# Side-chain swaps in a nanobody against a putative Se/S carrier protein

The target was a putative Se/S carrier protein-like domain-containing protein from Bacillota.

Target sequence: MKEKQFGVITFKSTHYAIKGDLIFKEHNINYRTIPTPREITRSCGLAIKFDLEDTDLVRDIIEKNQLTVEGIFKLIKDDQGYKAEKLN

Starting nanobody, numbered sequentially along the chain: QVQLVESGGGLVQAGGSLRLSCAASESLSSFGAMGWFRQAPGPEREFVATIVIKEGFTYYRNSVKGRFTISRDNAKNTVYLQMNNMKPEDTAVYYCAAGLKFSLKSVSKANYWGQGTQVTVSS

Predicted structure:
Amino acid sequence: MKEKQFGVITFKSTHYAIKGDLIFKEHNINYRTIPTPREITRSCGLAIKFDLEDTDLVRDIIEKNQLTVEGIFKLIKDDQGYKAEKLN
Amino acid sequence: QVQLVESGGGLVQAGGSLRLSCAASESLSSFGAMGWFRQAPGPEREFVATIVIKEGFTYYRNSVKGRFTISRDNAKNTVYLQMNNMKPEDTAVYYCAAGLKFSLKSVSKANYWGQGTQVTVSS
Repeated sequence: MKEKQFGVITFKSTHYAIKGDLIFKEHNINYRTIPTPREITRSCGLAIKFDLEDTDLVRDIIEKNQLTVEGIFKLIKDDQGYKAEKLN
Repeated sequence: QVQLVESGGGLVQAGGSLRLSCAASESLSSFGAMGWFRQAPGPEREFVATIVIKEGFTYYRNSVKGRFTISRDNAKNTVYLQMNNMKPEDTAVYYCAAGLKFSLKSVSKANYWGQGTQVTVSS
């Protein structure tokens, strides 16, 4: 978690987060399941971290596999910690 | 050992077209993604285009989007880059790359490289 910026996928429930982990594991991208960053207010405590350069790839994987997500965010580090921006 | 061999480079006038080919020494299904990078005189090899072999998703550097098309022929173990409406700034050595993962938009994600083919666009 020392990266200047990265992407995060959030989910409505642990059920969807587990499905997301299985899908991204099968698609062989650089990702990790992480605790949902506190900068993002959500009901589920699990999220998926991914490299921002892969945002379009991540969206395509989500769409093709019909994965239900709550949101996709960019986290940017500054001197005070991370700031979350929702991605379109 | 995986080998990638580029061909199709050369001299073309601005506005013209070229098609690059990259023949792999094994089945394309051995890779997560294949793509093209280029290096002009200067410091860095830059991403041009990539294709995710299993899914067929394609991604492009913004400056070539709409002008370049990446495609593949699995039966020939070959990936192509069709370059249309070429500009002098497209002049570079073009490198074929293959990655074991689906992400291939940066040099650090490439596991294998070709030797490169020169493309020169005259104004």

All structures and binding effects here were computed, so they are predictions and not laboratory measurements.

## CDR2 and the target's helices

The first mutant had tryptophan in place of the binder's Tyr59, and was likely a far poorer binder than the starting design. The tyrosine had rested against the target's Asp56, Leu57 and Asp60 and made a hydrogen bond to Asp60. The mutant could not be placed reliably on the target, so its contacts were unknown. Tryptophan is bulkier and has no hydroxyl, and either difference may have spoiled the fit.

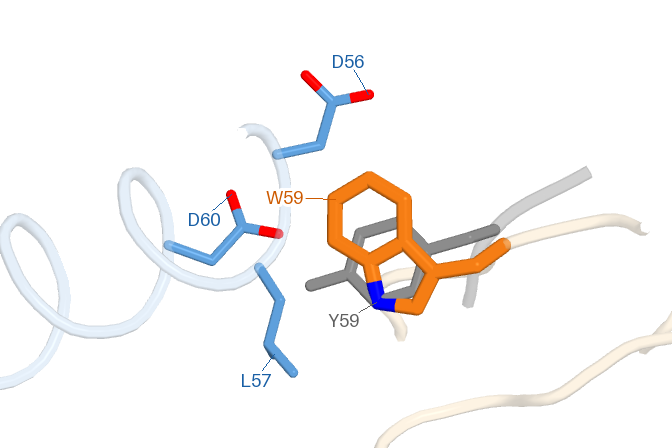
Tryptophan (orange, new) in place of Tyr59 (gray, old), with the target's Asp56, Leu57 and Asp60 in blue. In every panel, a dashed line is a polar contact in that particular model; the text goes by what most predictions agree on, which may be fewer bonds.

Methionine in place of the binder's Phe57 was examined next, and the predicted result was parity with the starting design. The ring had lain against the target's Leu57, Asp60 and Lys64, and methionine kept the latter two contacts. A flexible, nonpolar chain seemed an adequate stand-in here, but it offered no gain and phenylalanine stayed.

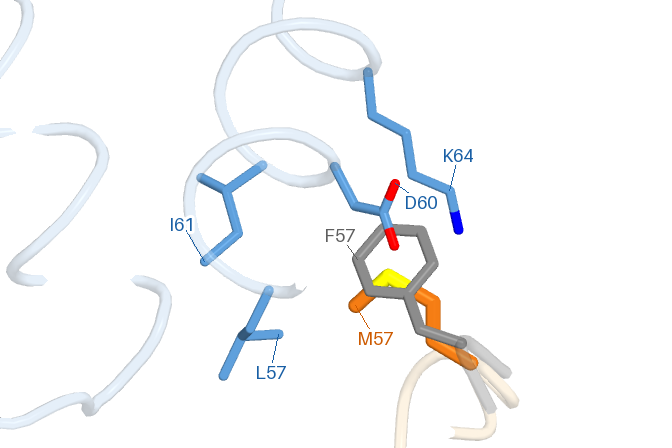
Methionine in place of Phe57, with the target's Leu57, Asp60, Ile61 and Lys64.

Leucine in place of the binder's Glu55 appeared to boost predicted binding. The glutamate had contacted the target's His27 and Lys64, through a hydrogen bond and a salt bridge respectively, whereas leucine only grazed them. The contacts alone did not explain the gain. Possibly those polar bonds had not repaid the cost of drawing a carboxylate out of water. This mutant became the best design so far.

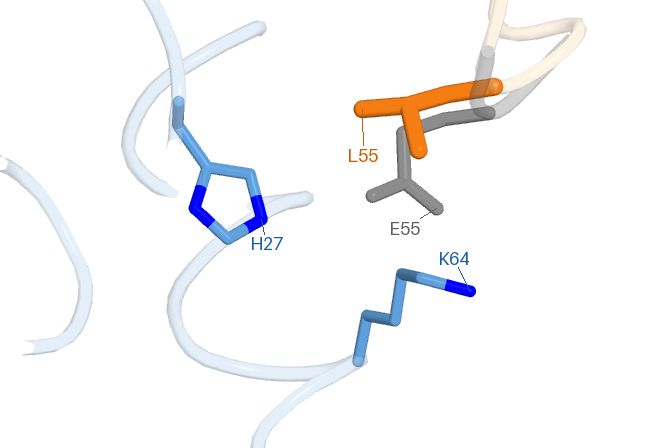
Leucine in place of Glu55, with the target's His27 and Lys64.

## Binder positions facing His27 and Asn28

When isoleucine was introduced in place of Leu100, in the binder's CDR3, modelled binding was essentially unchanged. Both residues made a hydrogen bond to the target's Asn28 through their backbone, which probably explained why the branching of the side chain mattered little. Leucine was kept.

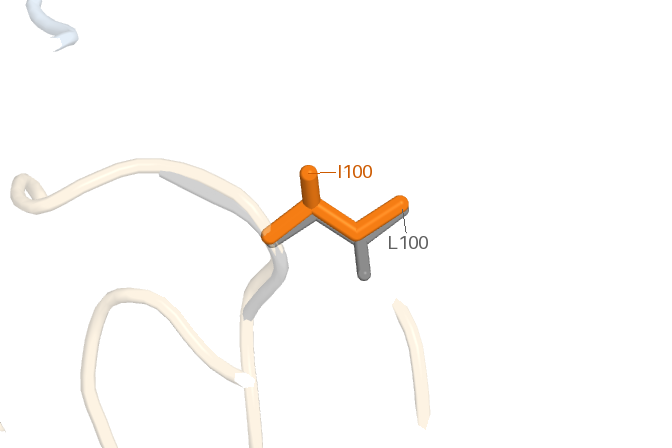
Isoleucine in place of Leu100, with no target residue near enough to be drawn.

With serine in place of the binder's new Leu55, the complex was expected to be much less stable. Leucine had made only light contact with the target's His27 and Lys64, yet the serine mutant gave no trustworthy binding arrangement. Since both glutamate and leucine had fared better, the position seemed to need a side chain long enough to reach those residues. Leu55 remained.

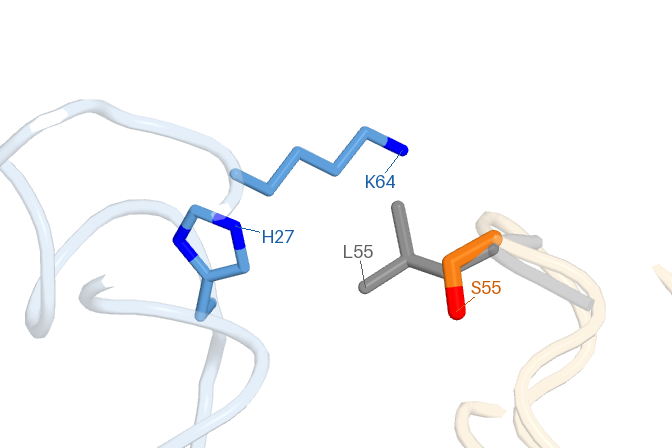
Serine in place of Leu55, with the target's His27 and Lys64.

## CDR3 and the acidic patch

The mutant with tyrosine in place of the binder's Ser106 had an estimated affinity far below that of the best design so far. Serine had made a hydrogen bond to the target's Glu53, while tyrosine merely leaned against that residue. Its hydroxyl sits at the end of a rigid ring and presumably could not take up the same bonding position. The swap was dropped.

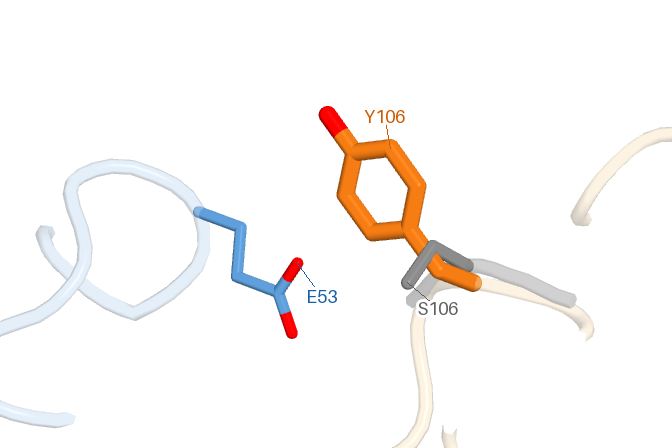
Tyrosine in place of Ser106, with the target's Glu53.

Glycine in place of the binder's Ser103 gave what was likely a better binder than the best design so far. Serine had been hydrogen-bonded to the target's Glu53 and Asp54, and glycine only brushed the target's Asp54 and Leu57. Again, the contacts did not account for the gain. Glycine can adopt backbone angles that other residues cannot, which may have let the loop settle more comfortably. Gly103 was carried forward with Leu55.

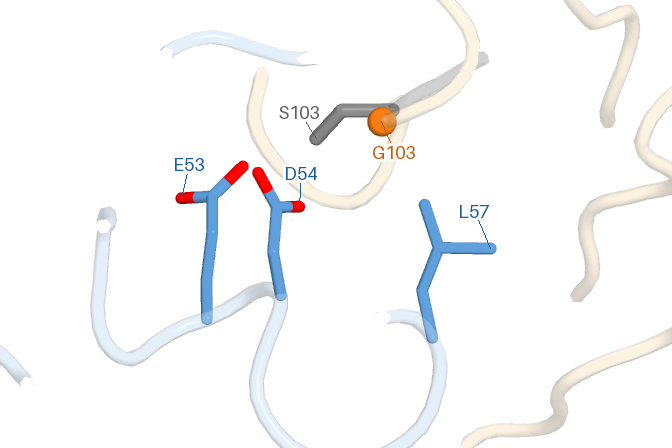
Glycine in place of Ser103, with the target's Glu53, Asp54 and Leu57.

For arginine in place of the binder's Ser106, the computed result was a loss relative to the best design so far. Arginine lay against the target's Glu53 and formed a salt bridge with it, replacing the serine's hydrogen bond. The complementary charge was not enough. Together with the tyrosine mutant, this suggested that the site suited a small hydrogen-bond donor, and Ser106 stayed.

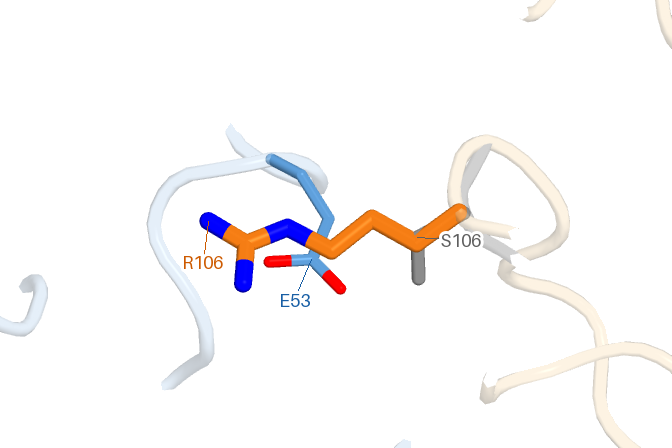
Arginine in place of Ser106, with the target's Glu53.

Serine in place of the binder's Lys105 appeared to compromise predicted binding severely. In the best design so far, this lysine ran alongside the target's Glu53 and formed a salt bridge with Asp56. No dependable complex emerged for the mutant. Serine has neither the reach nor the positive charge of lysine, both plausibly useful on so acidic a surface.

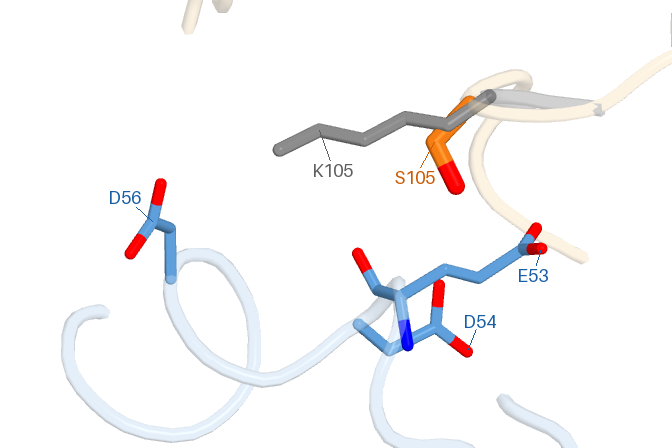
Serine in place of Lys105, with the mutant overlaid on the earlier design's pose beside the target's Glu53, Asp54 and Asp56.

When asparagine was introduced in place of the same Lys105, modelled binding was greatly weakened. The position of this mutant on the target was also uncertain. Asparagine is longer than serine and can donate hydrogen bonds, but it cannot reproduce the salt bridge to the target's Asp56. The two mutants pointed to a need for a long, positive side chain, without separating length from charge. Lys105 was retained.

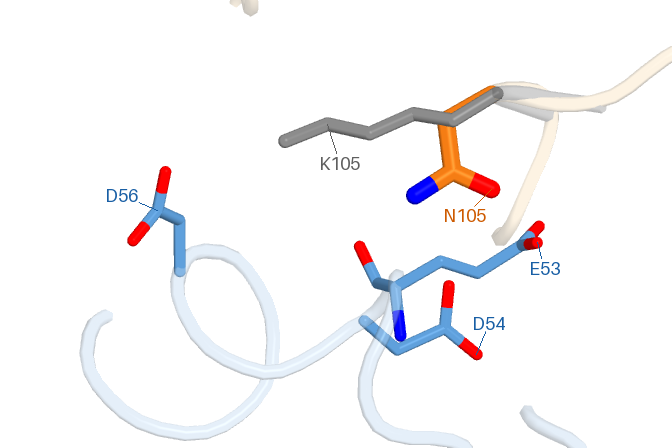
Asparagine in place of Lys105, with the mutant overlaid on the earlier design's pose beside the target's Glu53, Asp54 and Asp56.

## CDR2 around the target's Asp60

With lysine in place of the binder's Phe57, the complex was expected to be far less stable. Lysine formed a salt bridge with the target's Asp60 but gave up the ring's packing against the target's Leu57, Asp60 and Lys64. Nearby, the binder's Leu55 lost contact with Lys64, and its Tyr59 no longer lay against Asp60. One charge pair was apparently a poor exchange for a broad nonpolar surface.

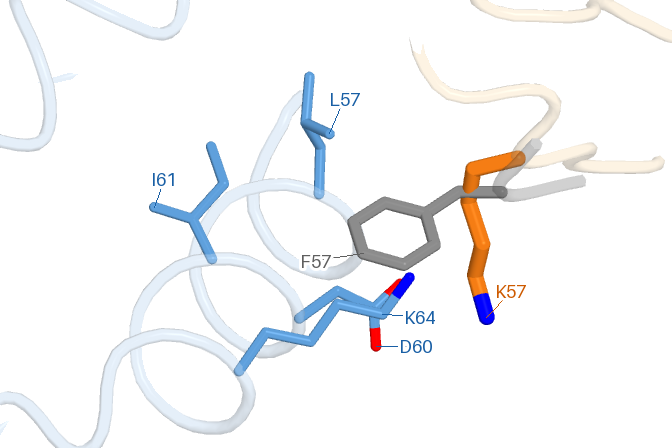
Lysine in place of Phe57, with the target's Leu57, Asp60, Ile61 and Lys64.

The mutant with aspartate in place of the binder's Phe57 had an estimated affinity much lower than that of the best design so far. It yielded no reliable structure of the complex. Aspartate would remove the ring's surface and could put a negative charge beside the target's Asp60. With both charges faring badly, the position appeared to prefer nonpolar bulk, and neither swap was kept.

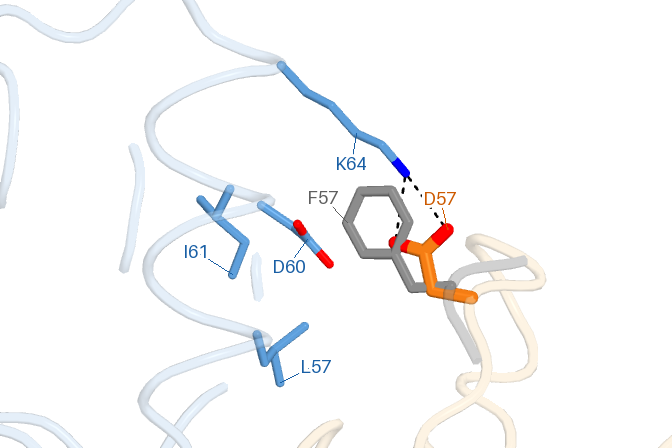
Aspartate in place of Phe57, with the target's Leu57, Asp60, Ile61 and Lys64.

Leucine in place of the binder's Tyr59 likely made a far poorer binder than the best design so far. Leucine touched only the target's Asp56, losing the contacts with the target's Leu57 and Asp60, including the hydrogen bond. The binder's Leu55 and Phe57 both left Lys64 and picked up His27 and Asp56 respectively, while its Lys105 lost the salt bridge to Asp56. Tyrosine, which outdid tryptophan too, seemed to hold the wider interface in register through its shape and hydroxyl. It stayed.

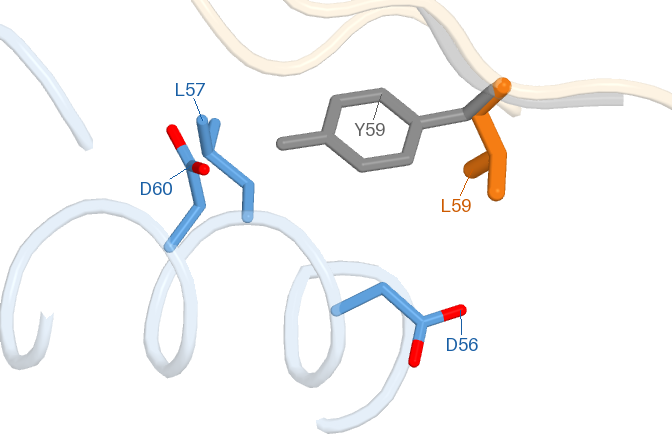
Leucine in place of Tyr59, with the target's Asp56, Leu57 and Asp60.

Methionine in place of the binder's Phe57 was examined again, now alongside Leu55 and Gly103, and the predicted result was a loss. This time methionine contacted only the target's Asp60. The binder's Leu55 also lost contact with the target's Lys64, although its Lys101 gained one with Asn30. A swap that had been neutral in the starting design thus seemed to depend on its neighbors, perhaps because the ring helped support Leu55. Phe57 was kept.

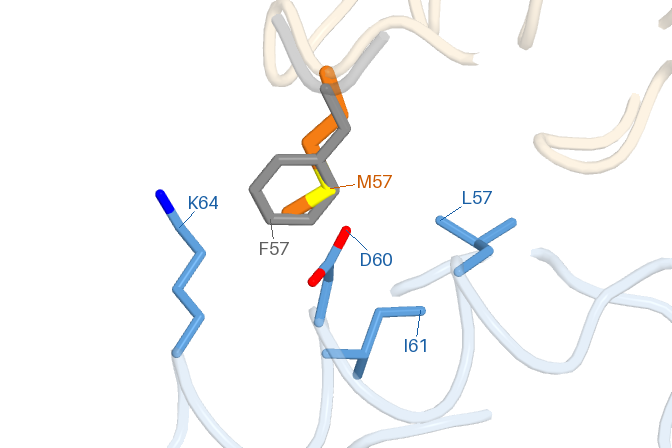
Methionine in place of Phe57, shown with the target's Leu57, Asp60, Ile61 and Lys64.

## CDR3 and the target's loops

Serine in place of the binder's Phe102 appeared to improve predicted binding. The ring had rested against the target's His27 and Asn28. Serine made a hydrogen bond to the backbone of His27 instead, and kept the main-chain hydrogen bond with Asn28. CDR2 gained contacts too: the binder's Val52 met the target's Leu57, its Lys54 formed a salt bridge with Glu26, and its Leu55 settled against His27. Removing the ring may have let CDR2 move closer. This mutant became the best design so far.

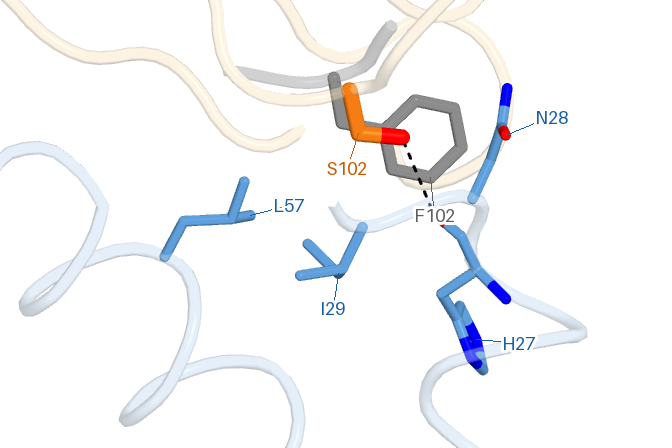
Serine in place of Phe102, with the target's His27, Asn28, Ile29 and Leu57.

When tryptophan was introduced in place of the binder's Ser106, modelled binding was sharply weakened. Serine had still been hydrogen-bonded to the target's Glu53, and the mutant could not be positioned with any certainty. As with tyrosine and arginine, a large side chain seemed ill suited to this site, and the swap was discarded.

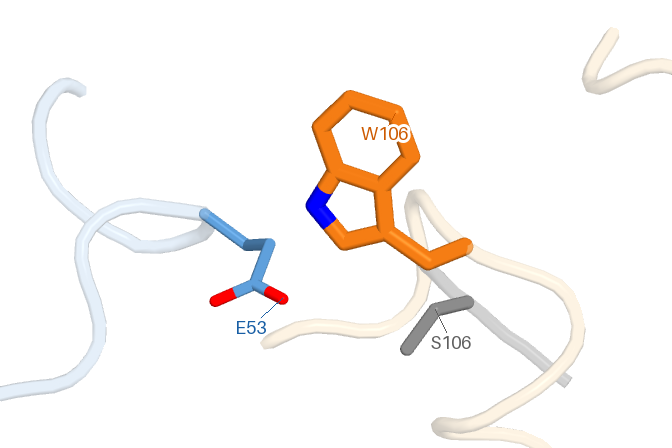
Tryptophan in place of Ser106, with the target's Glu53.

## The whole interface

The best design overall carried leucine in place of Glu55, serine in place of Phe102 and glycine in place of Ser103. It was predicted to bind far better than the starting nanobody, and its interface was modelled with confidence.

Final sequence: QVQLVESGGGLVQAGGSLRLSCAASESLSSFGAMGWFRQAPGPEREFVATIVIKLGFTYYRNSVKGRFTISRDNAKNTVYLQMNNMKPEDTAVYYCAAGLKSGLKSVSKANYWGQGTQVTVSS

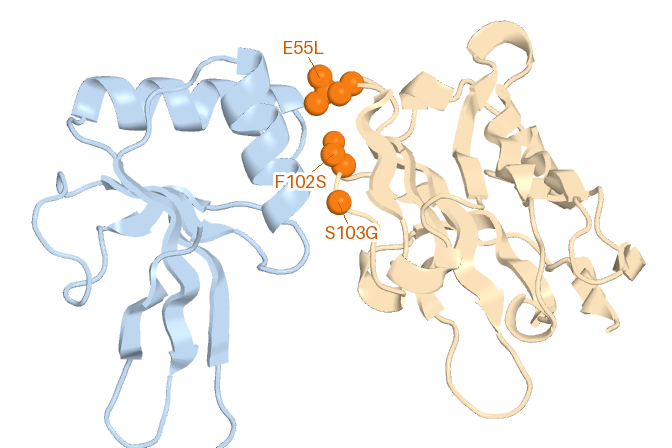
The final complex, with the target in pale blue, the binder in pale orange and the side chains that differ from the start as orange spheres.

Against the target's helices, the predictions favored nonpolar and aromatic side chains in CDR2. The binder's Leu55 and Phe57 together covered the target's His27, Leu57, Asp60, Ile61 and Lys64, while Tyr59 lay against Asp56 and Leu57 and made a hydrogen bond to Asp60. Serine at binder position 55, either charge at 57, and leucine or tryptophan at 59 were strongly disfavored.

Around the target's His27 and Asn28, the predictions favored backbone hydrogen bonding, with serine preferred to phenylalanine at binder position 102 and either leucine or isoleucine accepted at 100. Position 103 did better as glycine than as serine.

At the acidic patch, they favored lysine at binder position 105 for the target's Asp56, and a small serine at 106 for Glu53. The binder's Lys109 also formed salt bridges with Asp51 and Glu53, but was never varied. The swaps to avoid here were short, neutral residues at 105 and large ones at 106, even one that added a salt bridge.